# Design review: a minibinder for a DUF1840 protein

## The starting interface

The starting design was a 75-residue helical minibinder directed at a DUF1840 domain-containing protein from Pseudomonadota. All structures and binding effects here were predicted from computer models, and none was measured.

Target sequence: MMIVFRSEVGPDIMMFDEVAQHMMELMAKEKAGRGVVTVEQLPEAIARLKAAVAADRALHSESQSGDDGENQAPRVGTAQRALPLIELLEISLARQKPVLWGV

Starting binder: MDYEELARIETLEELDAFAEKESKILGEEIKEILRKFGGPNSSAKDKRDAYDLIQFLLEVLANAYMRTRFKLKNR

Predicted complex (target, then binder):
């Protein structure tokens, strides 16, 4: 099942349910099929997602030296999945519009 | 994904043709991922990572489509 994060001022961002719930948890939101990041909540949500991206990049840097490319499926990290959502949140903050899902 | 072609798209018709073409390419990529990492000799971890990668690639195509569609409709 796909979750769609929506804003009046940016494109829909689509994620599978498990990934979207992880993003909700990172943003300190209830993991639910419906929700909102209000304009007042956008700065903290953005800051929390960016912190998770930074942590994920640090983890990937430590593990790159010997873990992929030979006999293992590529791993997809939090940074790659969060960036489109961060962009939507930033556009929404600049334009003072909330971000919603489940609608 | 051909990001240079995506950047040059100017109409919804062009976008739909692009998405159809990229979906076929992605379908072949998914088959290869499953062949390499999704078979009976693959570990449970490899299978899970393969499924996770497939989900991500679908998200990338969907979001590229939706981003471009939004730009074209809001020019």

The binder lay against the target mainly through its third helix. At one end, binder F70, R67 and M66 covered the target's V9–D12 loop, with R67 also reaching target E87. In the middle, binder N63 and E59 hydrogen-bonded to the strand backbone at target M14 and F16, while binder E59 and D52 formed salt bridges with target R81. Binder L53 and F56, joined by F37 from the second helix, met the target's Q72–V76 loop.

Each step changed the best design so far, called the parent. All changes are to binder residues.

## The two target loops and the strand between

Step 1 combined D49->E, R67->K and F70->K, and the variant's predicted affinity was far lower than the parent's. It could not be placed reliably on the target. Binder F70 had covered target V9, G10 and P11, and R67 had paired with target E87. Lysine keeps arginine's charge but cannot supply an aromatic face, so losing the ring may have mattered. Binder D49 had only grazed the target.

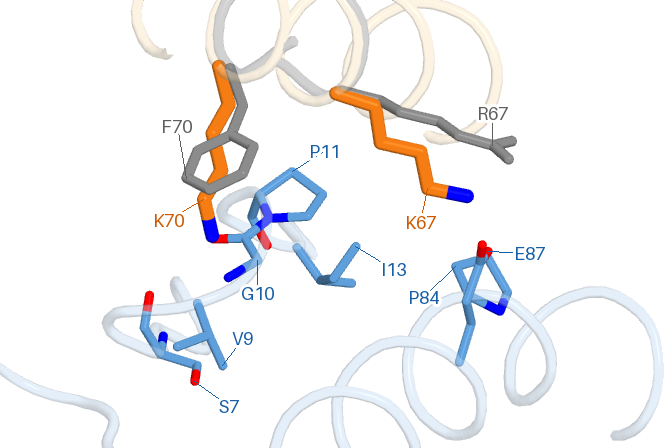
R67->K and F70->K overlaid on the parent's pose near target V9–P11 and E87, with old side chains gray, new ones orange and target residues blue. Each close-up shows one of several predicted models, with close polar atoms joined by dashes; the text goes by what most predictions agree on, which may be fewer bonds.

In step 2, E59->T with F70->R produced much weaker predicted binding, and the pose became uncertain. Binder E59 had touched target M15 and F16, accepted a backbone hydrogen bond from F16 and paired with R81. Threonine is uncharged and probably too short to do all this, though the ring at 70 was lost too.

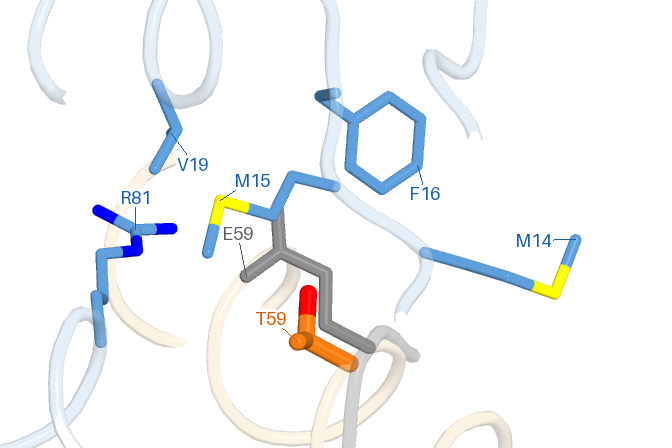
E59->T overlaid on the parent's pose beside target M15, F16 and R81.

The step 3 variant, F37->E with E59->W, showed far poorer computed binding. No dependable pose emerged. It put a charge where binder F37 had rested against target Q72–P74, and a bulky ring where a carboxylate had met target R81. Either mismatch could have been responsible.

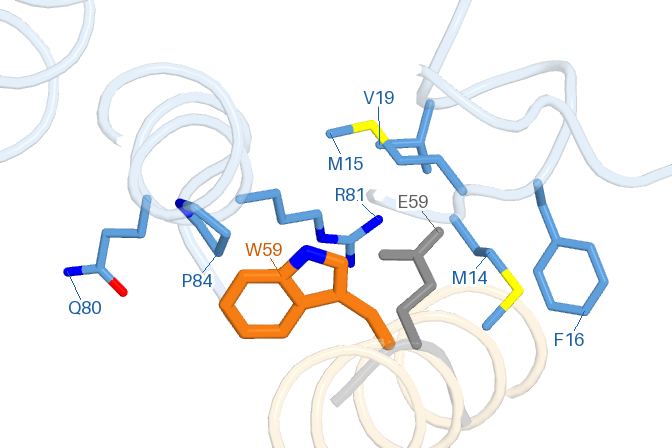
E59->W among target M15, F16, R81 and P84.

With F37->Y, D52->N and Q55->N in step 4, the modelled interface was worse than the parent's. Although conservative, the changes left the binder's placement unresolved. Binder position 52 lost the charge that had paired with target R81, position 55 shortened beside target F16, and position 37 gained a hydroxyl. Their effects could not be separated.

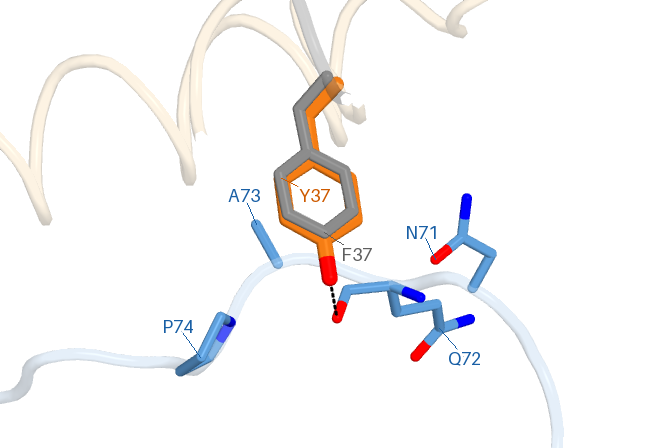
F37->Y beside target N71–P74.

Step 5 made F37->W and F56->Y, and predicted affinity was higher. Binder W37 kept the contacts with target Q72–P74 and added a hydrogen bond to the N71 backbone, which an indole NH can donate and phenylalanine cannot. Binder Y56 sat against target V76, Q80 and R81 as F56 had, and binder D46 gained a bond to the target A73 backbone. A closer fit to this loop plausibly explained the gain. The variant became the parent.

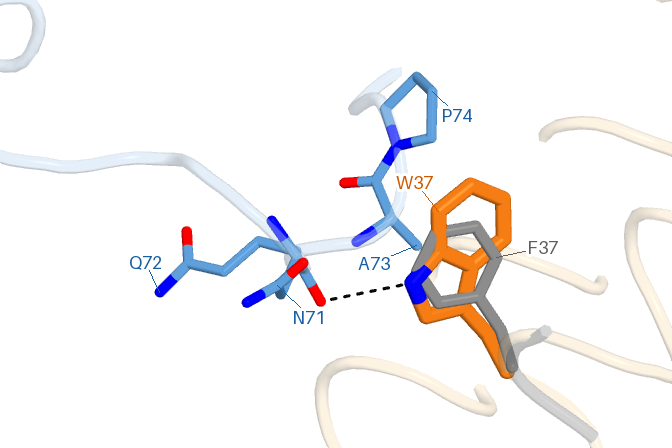
F37->W alongside target N71, Q72, A73 and P74.

In step 6, W37->R, D49->N and E59->A produced much weaker predicted binding, with no trustworthy pose. The binder gave up both the indole against target N71–P74 and the carboxylate linking target F16 and R81. Those losses could have masked any effect at position 49, which had only brushed the loop.

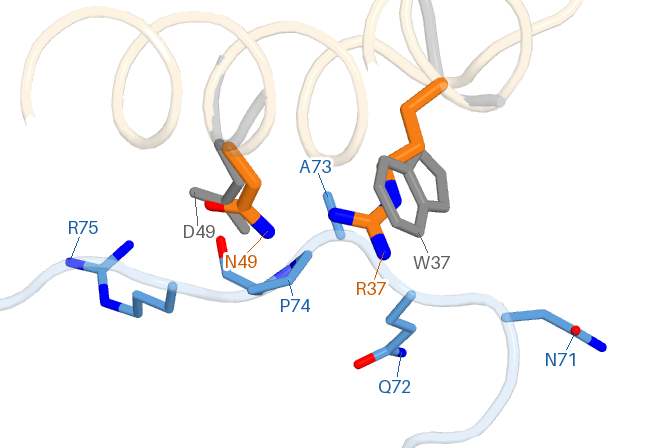
W37->R and D49->N overlaid on the parent's pose near target N71–R75.

The step 7 variant, D52->Y, L58->F and F70->R, showed far poorer computed binding and no settled placement. Binder D52 made only marginal contact in this parent, and L58 lay against target F16. Larger rings there may have crowded the interface, while arginine again replaced the aromatic cover on target V9–P11.

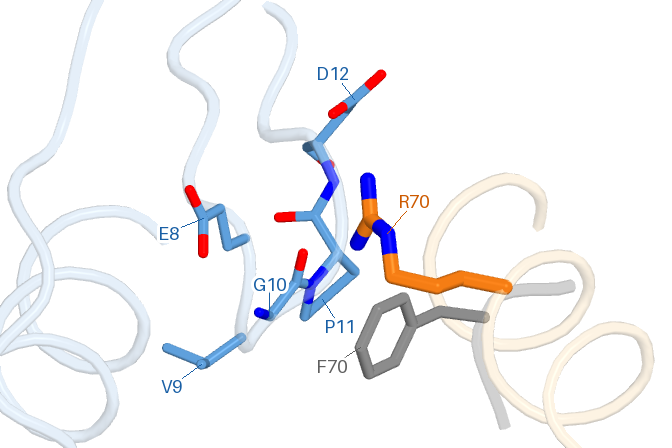
F70->R overlaid on the parent's pose at target E8–D12.

With M66->S, R67->Q and F70->T in step 8, the modelled interface was far worse. The binder's position was again undefined. The three original residues had together covered target V9–D12 and M14, and smaller polar side chains would probably bury much less of that surface.

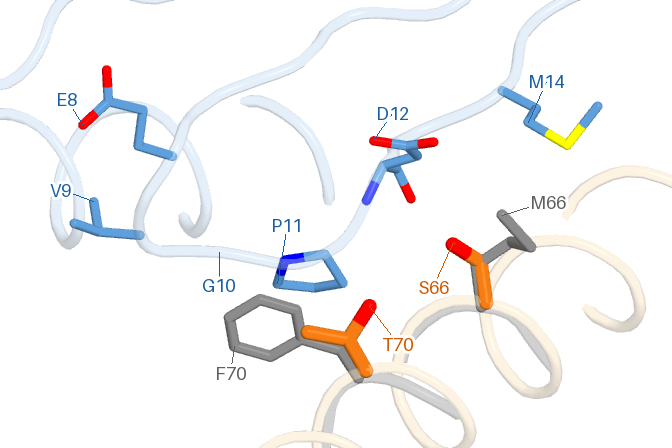
F70->T and M66->S overlaid on the parent's pose near target V9–D12 and M14.

Step 9 combined A50->E, E59->Y and F70->I, and predicted affinity was far lower, without a credible pose. Isoleucine kept binder position 70 nonpolar, but tyrosine at 59 could not form the salt bridge to target R81. Binder position 50 also brought a charge near target A73. Whether an aliphatic residue alone would serve at 70 remained open.

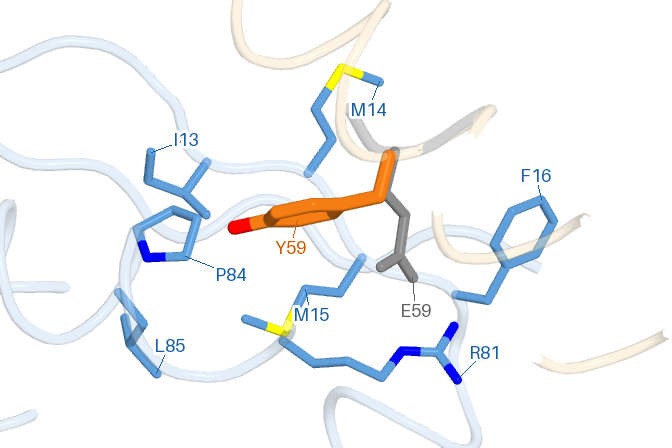
E59->Y beside target M15, F16, R81 and P84.

## The faces and edge of the target strand

In step 10, D49->N, L58->M and A62->M produced much tighter predicted binding. Where aspartate had made glancing contact, binder N49 hydrogen-bonded to the target A73 backbone and settled against A73–R75. An amide can donate a hydrogen bond, which a carboxylate cannot. Binder M58 retained the contact with target F16, and the longer M62 reached target M2 as well as M14.

Both the new bond and the added nonpolar contact probably helped. D49->N had also been in step 6, but here W37 and E59 were intact. This variant became the parent.

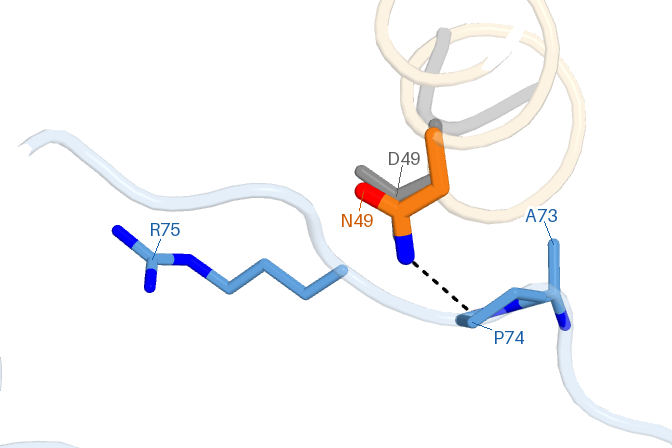
D49->N against target A73, P74 and R75.

The step 11 variant, N63->Q with R67->E, showed far poorer computed binding. Binder N63 had touched target I13 and bonded to the M14 backbone. Glutamine, one carbon longer, lost both interactions and met target P84 instead. Binder E67 still touched target P11, but the salt bridge to E87 was gone. Amide reach and charge reversal were both plausible causes.

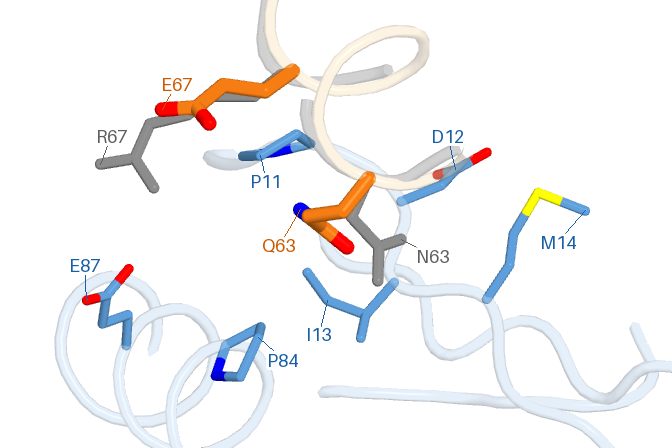
N63->Q and R67->E near target P11, I13, M14, P84 and E87.

With M58->F and F70->K in step 12, the modelled interface was worse than the parent's. Binder K70 exchanged the ring's contacts with target V9–P11 for a bond to the G10 backbone and a salt bridge to D12, while binder F58 stayed against target F16. Elsewhere, binder M62 lost target M2 and binder N63 lost target I13, although new contacts formed with target M14 and R81. The added polar interactions apparently did not repay the lost packing.

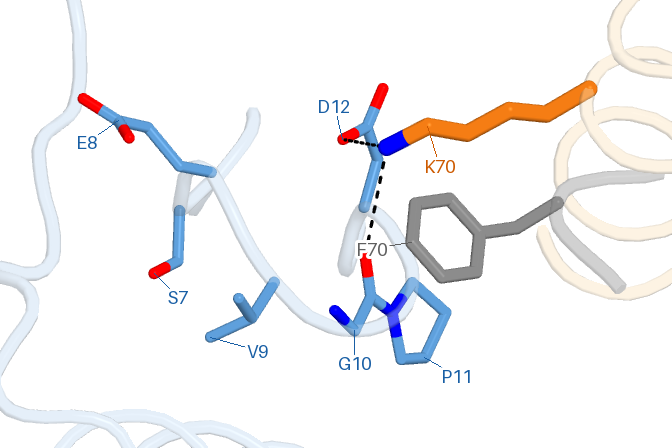
F70->K beside target V9, G10, P11 and D12.

Step 13 made L53->V, M62->E and N63->F, and predicted affinity was far lower. The complex could not be modelled with confidence. The changes shortened the binder side chain against target P74 and V76, put a charge beside target M2 and M14, and removed the amide that bonded to the M14 backbone. Each could have contributed.

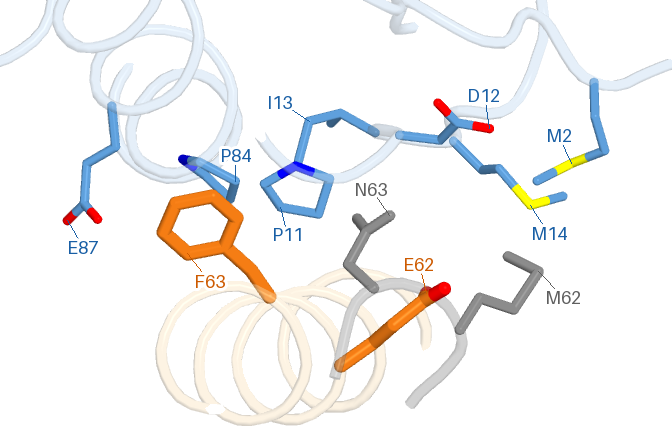
N63->F and M62->E near target M2, I13 and M14.

## The N71–A73 loop and the binder's periphery

In step 14, I9->V, E28->L and D46->N produced tighter predicted binding. Binder D46 had bonded to the target backbone at A73, whereas N46 bonded at both N71 and A73, consistent with an amide's ability to donate and accept. Binder positions 9 and 28 had no persistent target contact before or after. N46 was therefore the likeliest cause, though effects on the binder's fold were possible. All three changes were carried forward.

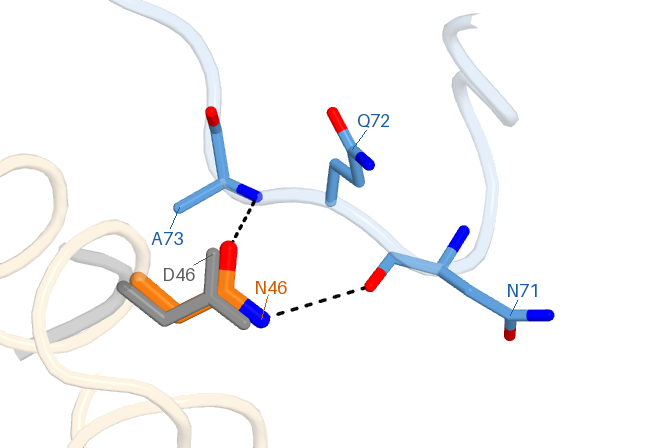
D46->N beside target N71, Q72 and A73.

The step 15 variant, A44->E with R75->Q, showed essentially unchanged computed binding. Neither binder position engaged the target with its old or new side chain, and the parent was kept.

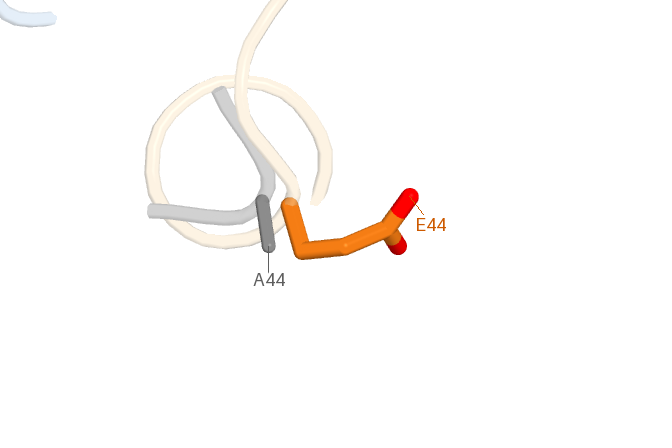
A44->E, with no target residue close enough to be drawn.

With Y3->E and A44->E in step 16, the modelled interface was about equal to the parent's. Binder position 3, in the first helix, also lay clear of the target, so the added charges had no evident partner. The parent stayed.

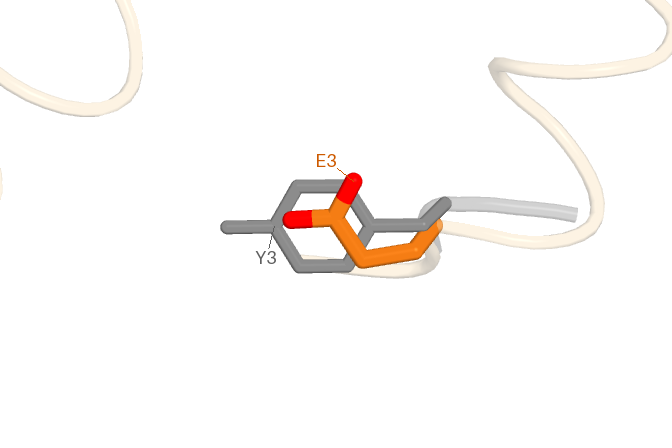
Y3->E, with no target residue within drawing range.

Step 17 combined Y3->E, A44->E and R75->Q, and predicted affinity was similar to the parent's. Even together, these binder changes made no lasting target contact, and they were not kept.

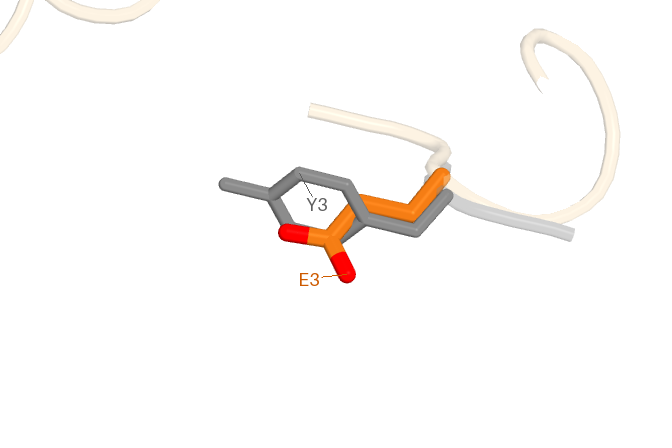
Y3->E in the three-change variant, with no target residue nearby to draw.

## The complete interface

The best design came from step 14 and was predicted to bind far better than the start, with a confidently modelled interface. It carried I9->V, E28->L, F37->W, D46->N, D49->N, F56->Y, L58->M and A62->M. In its model, binder R48 paired with target E18 and binder Q55 bonded to target R81. The W37–N71 hydrogen bond and the D52–R81 and R67–E87 salt bridges seen earlier were absent.

Final binder: MDYEELARVETLEELDAFAEKESKILGLEIKEILRKWGGPNSSAKNKRNAYDLIQYLMEVLMNAYMRTRFKLKNR

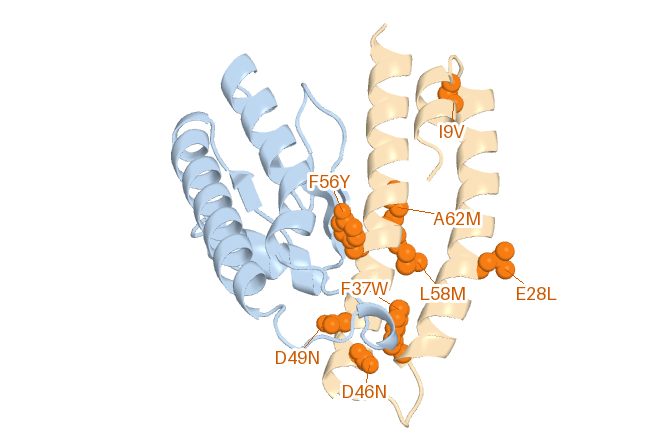
The final complex, with the target pale blue, the binder pale orange and side chains that differ from the start as orange spheres.

## What the target wants

The predictions favored a helix that combined hydrogen bonds to the target's backbone with nonpolar cover. Along the strand, that meant binder E59 linking target F16 and R81, N63 bonding to target M14, and methionines at 58 and 62 against target F16, M14 and M2. At the target's N71–V76 loop, they favored asparagines in place of aspartates at binder 46 and 49, with W37, L53 and Y56 supplying the packing. At the target's V9–D12 loop, they favored keeping binder F70, backed by M66 and R67.

The predictions argued against replacing binder E59, N63 or F70, since every variant that did so fared worse. They also disfavored variants with a charge at 37 or 62, an acid at 67 or phenylalanine at 58. Changes always came in groups, so these preferences are inferences about individual positions. Altering charge at binder 3, 44 and 75 offered no predicted benefit.